# Shaping a nanobody against a bacterial VOC protein

The target is a bacterial VOC domain-containing protein, or possibly one domain of it. Its site combines strands bearing histidines and nonpolar side chains with a partly acidic loop.

Target sequence: MEKKVVNWMEVNSPNAAEAFAFYSAVFGWTKSEVDMGEMGMYTMLHEAGKEEPFAGIMEMKGPDWEGIPPHWMTYFHTDDINSSCDKIKAAGGNIHHGPFEIPGTGMIAVCSDAHGAHFSLHQPTPQ

Starting nanobody: QVQLVESGGGLVQAEGSLRLSCLVSGDVGVYPSLGWYRQAPGKQREFVARINFLSVITYADSVRGRFTISKDNSKKTLYLQMGSLQPEDTAVYYCRLSSFRDYWGQGTQVTVSS

Numbering is sequential along each chain, with no antibody scheme. All structures and binding outcomes here are computed predictions, with no affinity measurements behind them. Every change is in the nanobody, and each mutant is compared with the parent, the best design so far.

## The CDRs across the site

Nanobody V30 rests on target F100, while nanobody Y103 grazes target E38. What does V30->S + Y103->P do?

Predicted binding is sharply reduced, and no reliable pose emerges. Serine may give up a nonpolar contact, or proline may distort the end of CDR3.

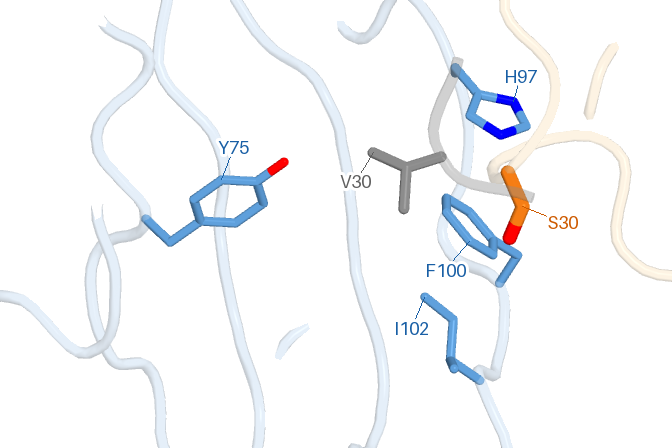
V30->S on the parent's pose near target H97 and F100, with the old side chain gray, the new one orange and target residues blue. Each close-up shows one of several predicted models, with close polar atoms joined by dashes; the description keeps to bonds found in a majority of the models.

What about V30->F + L54->Y + F100->Y? The old residues touch, respectively, target F100, target I68 and H118, and target E38 and M39.

The predicted effect is negative. F30 also reaches target M39, M58, Y75 and I102, Y54 hydrogen-bonds to target H71, and Y100 keeps the same partners. These richer contacts do not explain the loss.

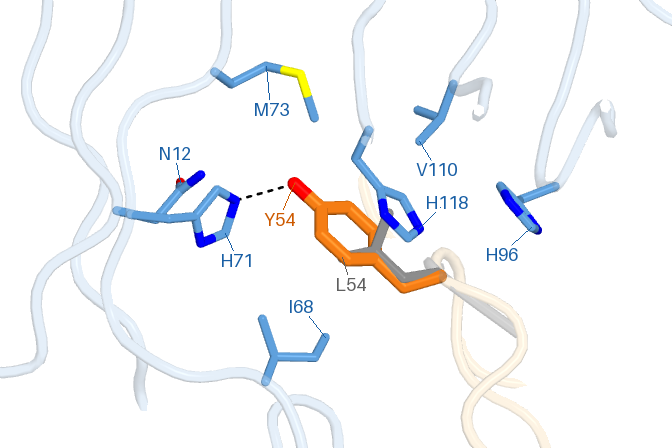
L54->Y among target I68, H71, M73 and H118.

Nanobody R50 hydrogen-bonds to the target P63 backbone and forms a salt bridge with target E66. Its CDR2 neighbours S55 and V56 bond to target H96 and touch target G67, respectively. How does R50->H + S55->R + V56->T fare?

It is predicted to be very damaging, leaving no dependable model of the complex. Histidine probably lacks arginine's reach and charge, though any of the changes could be responsible.

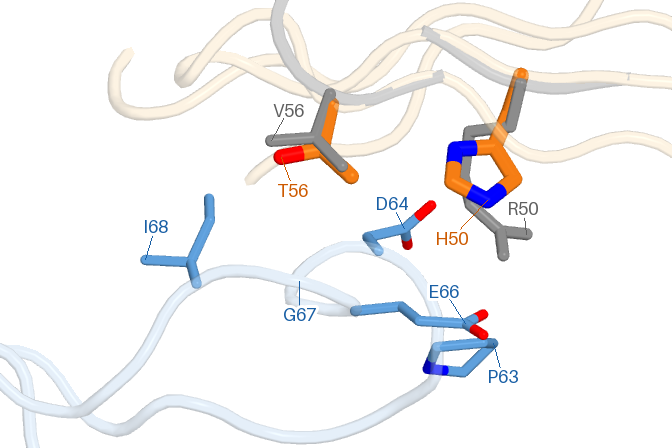
R50->H and V56->T on the parent's pose, beside target P63, E66 and G67.

Nanobody N52 hydrogen-bonds to the backbone of target D64 and E66, in the loop that nanobody R50 holds, and nanobody F100 lies against target E38 and M39. What follows from R50->T + N52->D + F100->L?

Affinity is expected to fall steeply, and the mutant cannot be placed with confidence. Removing a positive charge and adding a negative one plausibly suits this acidic loop poorly.

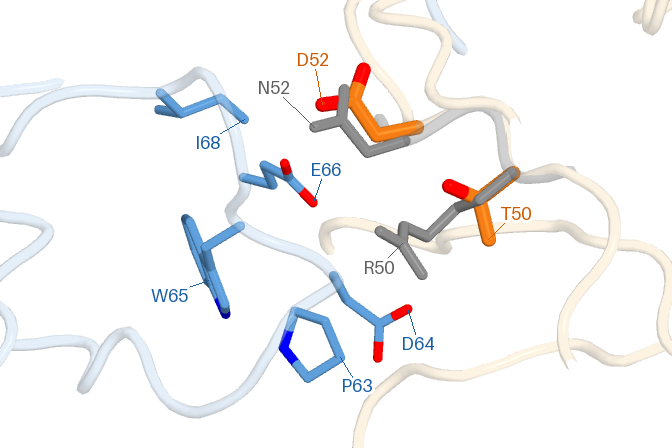
N52->D and R50->T on the parent's pose, near target D64 and E66.

In CDR2, F53 sits against target W65, I68 and V110. Does the added hydroxyl of F53->Y matter?

Predicted binding is improved, and this mutant becomes the parent. Y53 keeps those contacts, adds target M73 and hydrogen-bonds to target H71, while nanobody Y31 picks up target N12. The hydroxyl likely helps by finding a polar partner without sacrificing ring packing.

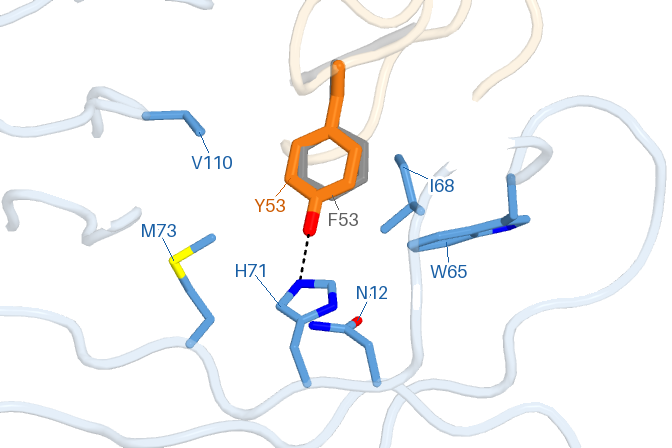
F53->Y among target W65, I68, H71 and M73.

## The acidic loop and neighbouring strands

Nanobody S33 hydrogen-bonds to target D64, and nanobody L54 touches target I68 and H118. What is the effect of S33->A + L54->H?

The predicted effect is strongly negative. A33 still touches target D64 but cannot make the side-chain bond. H54 adds target H71 and M73, while nanobody Y53 loses that methionine. The missing bond, a more polar position 54, or both may be the cause.

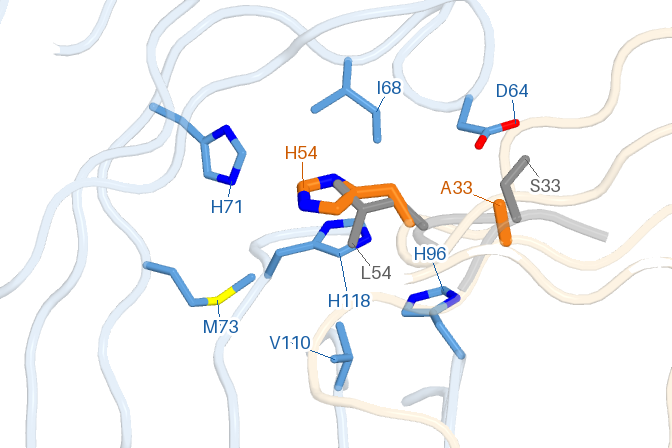
L54->H and S33->A with target D64, I68, H71 and H118.

Nanobody Y31 hydrogen-bonds to target E10 and Y75 and lies against target N12, M58 and W65. Nanobody L54 meets target I68 and H118, and nanobody T58 skims target E66. How does Y31->S + L54->Y + T58->V compare?

Predicted binding is reduced. Y54 again bonds to target H71 and V58 settles against target E66, but S31 only brushes target H97. Losing the CDR1 ring with nothing to fill its place may outweigh the gains.

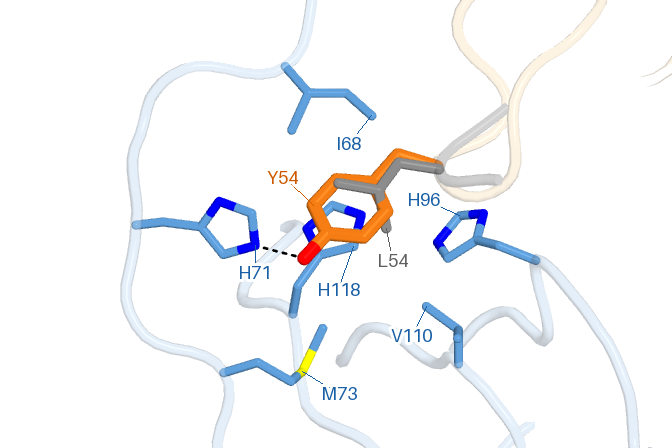
L54->Y beside target I68, H71, V110 and H118.

Y31->N + R50->K + N52->V replaces that same ring and two residues bonded to the backbone of the target's P63–E66 stretch. What happens?

The combination is predicted to be severely damaging, with no trustworthy pose. Lysine keeps the charge but not arginine's bonding geometry, valine's side chain cannot hydrogen-bond, and asparagine is much smaller than tyrosine. Each could contribute.

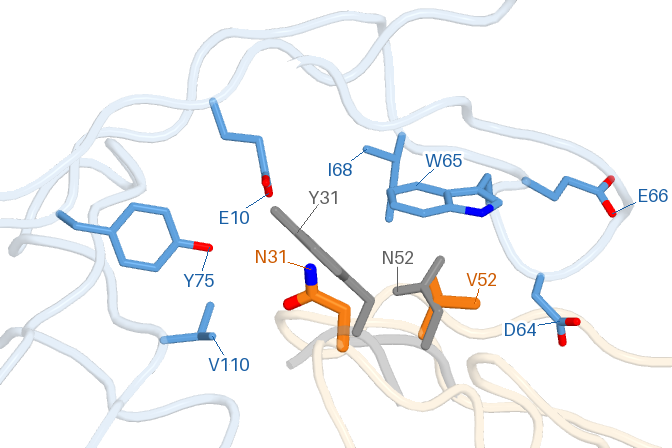
Y31->N and N52->V on the parent's pose, near target E10, D64, W65 and Y75.

Nanobody P32 touches target H97, nanobody Y53 bonds to target H71, and R96 in CDR3 forms a salt bridge with target D64. Where does P32->S + Y53->F + R96->N lead?

It is expected to reduce affinity. S32 makes only glancing contact, F53 lacks the bond to target H71, and N96 has no stable partner. The cost may be shared among these losses.

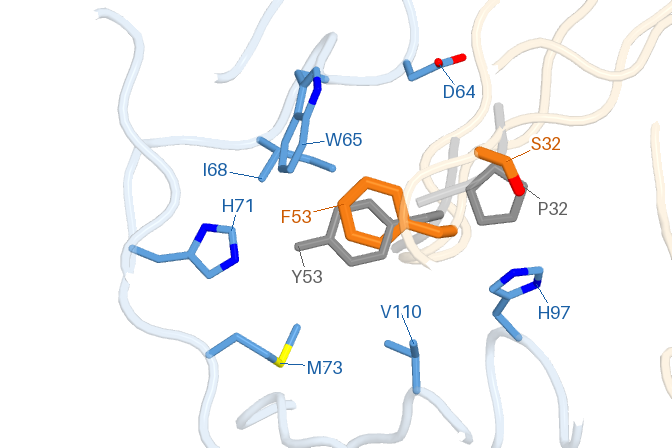
Y53->F and P32->S with target W65, I68, H71 and H97.

What comes of P32->R + S55->A, replacing the proline against target H97 and the serine bonded to target H96?

Predicted binding is reduced. R32 lies against target D64, and A55 touches target H96 without the hydrogen bond. Nanobody Y31 also loses target E10 and N12, suggesting that proline helps position CDR1.

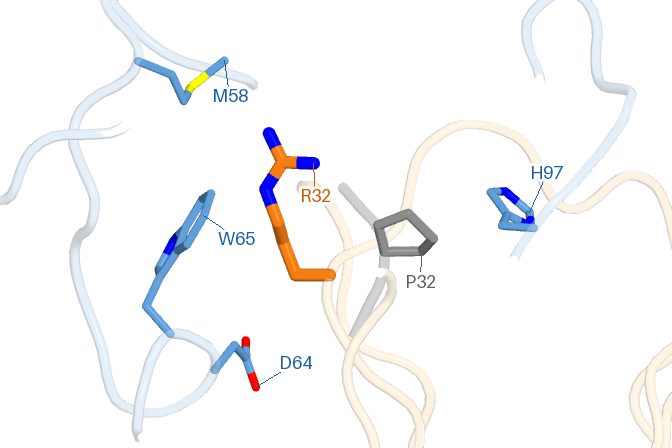
P32->R near target D64, W65 and H97.

The backbone of nanobody G29 hydrogen-bonds to target H97, while nanobody R50 engages target P63, D64 and E66. What do two glutamines, G29->Q + R50->Q, bring?

The predicted effect is heavily negative, and no convincing pose is found. Every mutant replacing R50 shares this result, which implicates the arginine, although it is never changed alone.

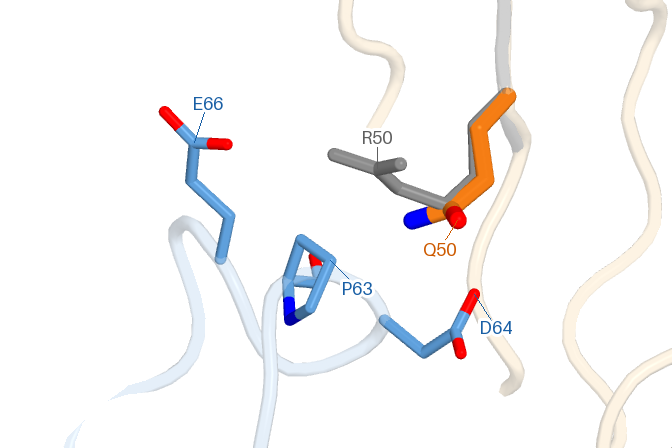
R50->Q on the parent's pose, beside target P63, D64 and E66.

And G29->R by itself, at the glycine bonded to target H97?

It is predicted to be damaging. The backbone bond disappears, and R29 only skims target M36, M39, F100 and I102. Glycine's small size or flexibility probably lets the loop approach the histidine.

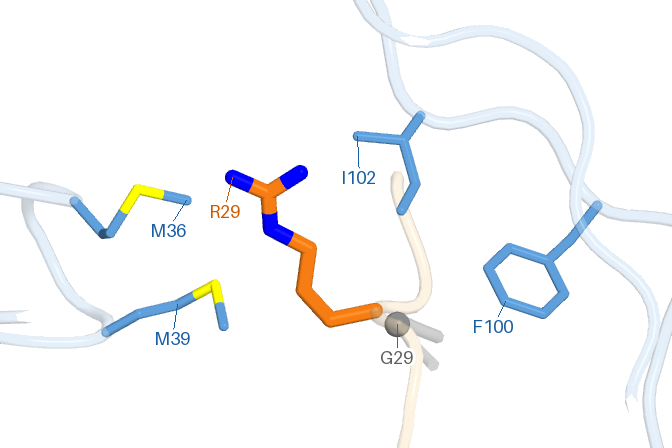
G29->R near target M36, M39, F100 and I102.

Nanobody S33 bonds to target D64, and nanobody V56 rests on target G67. What if both grow, as in S33->Y + V56->I?

Predicted binding is greatly reduced, with no reliable pose to inspect. Tyrosine may crowd the acidic loop. Since the alanine-containing mutant also fares badly, position 33 may need both small size and a hydroxyl.

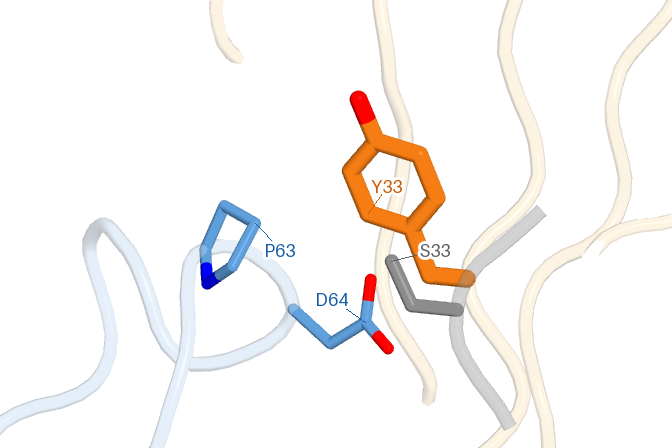
S33->Y beside target P63 and D64.

## The side chains of CDR2 and the flanking loops

Nanobody L54 lies against target I68 and H118. How does the similarly sized but polar L54->N behave?

Affinity is expected to drop. N54 keeps both partners, but nanobody Y53 loses target M73, and new CDR1 contacts evidently do not compensate. An amide is probably a poorer match for the target's nonpolar I68.

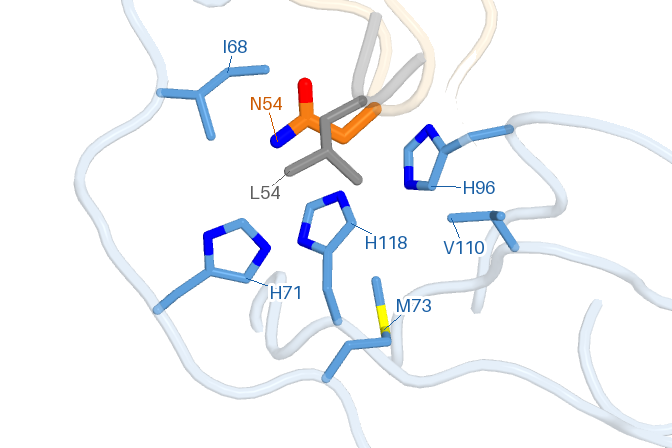
L54->N among target I68, H71 and H118.

Nanobody T58 only just reaches target E66. What does T58->R do?

The predicted effect is negative, even though R58 forms a salt bridge with that glutamate. Nanobody Y53 again loses target M73. A charge pair at the rim may not repay the cost of shedding water and ordering a long side chain.

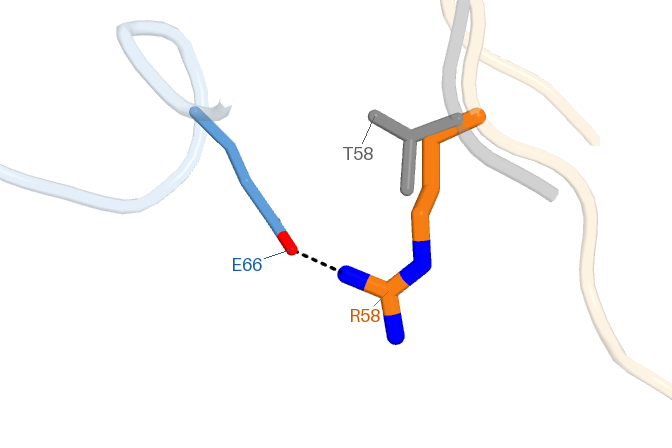
T58->R beside target E66.

In the parent, L54 touches target I68 and H118, and nanobody F100 touches target M39. What is the result of L54->W + F100->Y?

It is predicted to be advantageous, and both changes pass into the new parent. W54 keeps leucine's partners and adds target P69 and H71, while Y100 stays on target M39. The broad, mostly nonpolar indole is a plausible cause, but neither change is tested alone.

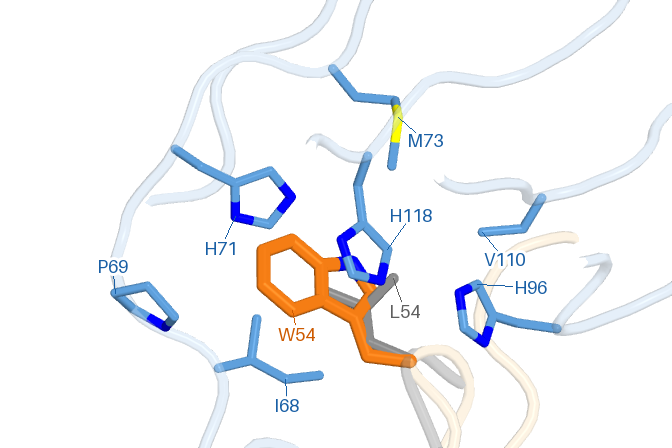
L54->W among target I68, P69, H71 and H118.

Nanobody V30 now touches target Y75. Its neighbour Y31 bonds to target E10, N12 and Y75 and covers target M58 and W65. Nanobody Y53 bonds to target H71 amid target W65, I68, M73 and V110. What does V30->F + Y31->V + Y53->I do?

It is expected to enhance affinity, and all three changes are kept. F30 covers target M58, W65 and F100, V31 meets target H97, and I53 touches target H97 and V110. Nanobody P32 shifts to target W65. The tyrosines' hydrogen bonds are gone, so rearranged nonpolar packing apparently compensates. F30 may take over the role of Y31, which could explain why the earlier mutant carrying both rings fares differently.

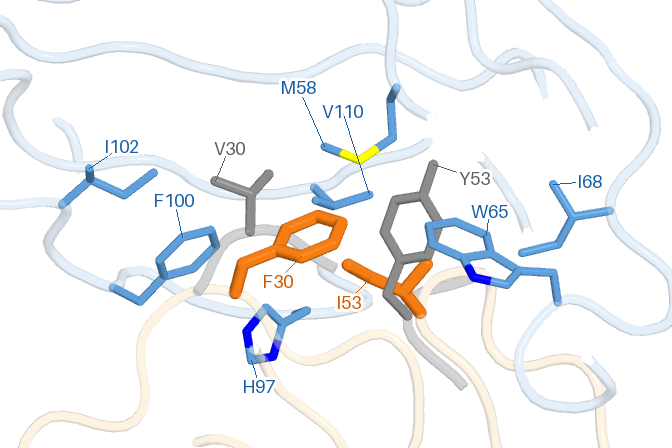
Y53->I and V30->F with target M58, W65, H97, F100 and V110.

## The whole interface

This last mutant is the best overall, with predicted binding greatly improved over the start. It carries V30->F + Y31->V + F53->I + L54->W + F100->Y.

Final nanobody: QVQLVESGGGLVQAEGSLRLSCLVSGDVGFVPSLGWYRQAPGKQREFVARINIWSVITYADSVRGRFTISKDNSKKTLYLQMGSLQPEDTAVYYCRLSSYRDYWGQGTQVTVSS

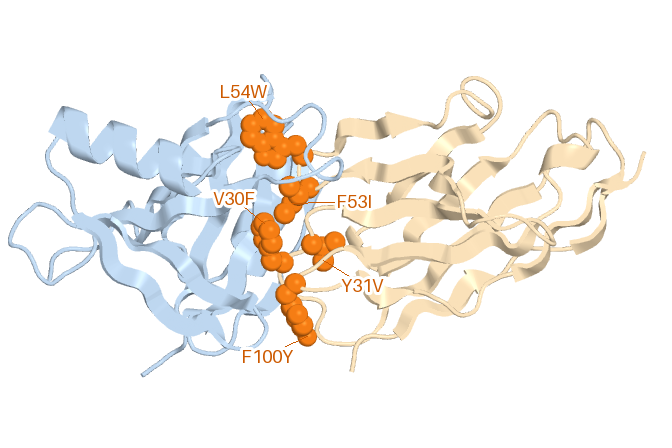
The final complex, with the target pale blue, the nanobody pale orange and side chains that differ from the start as orange spheres.

The predictions favor a polar grip on the target's P63–E66 stretch, supplied by nanobody S33, R50, N52, R96 and S98. They also favor keeping nanobody G29, P32 and S55. The glycine and serine join framework K71 and N73 in hydrogen-bonding to the target's I95–H97 strand.

Around these anchors, the preferred packing is largely nonpolar: nanobody F30 over target M58, W65 and F100, together with compact branched residues at 31 and 53, and tryptophan at 54 against target I68 and P69. Nanobody Y100 covers target M39 and bonds to target E38.

The predictions argue against replacing nanobody R50 or S33, enlarging position 29, or putting a small polar residue at 54. Nor do they reward every added contact, as the salt bridge from nanobody position 58 shows.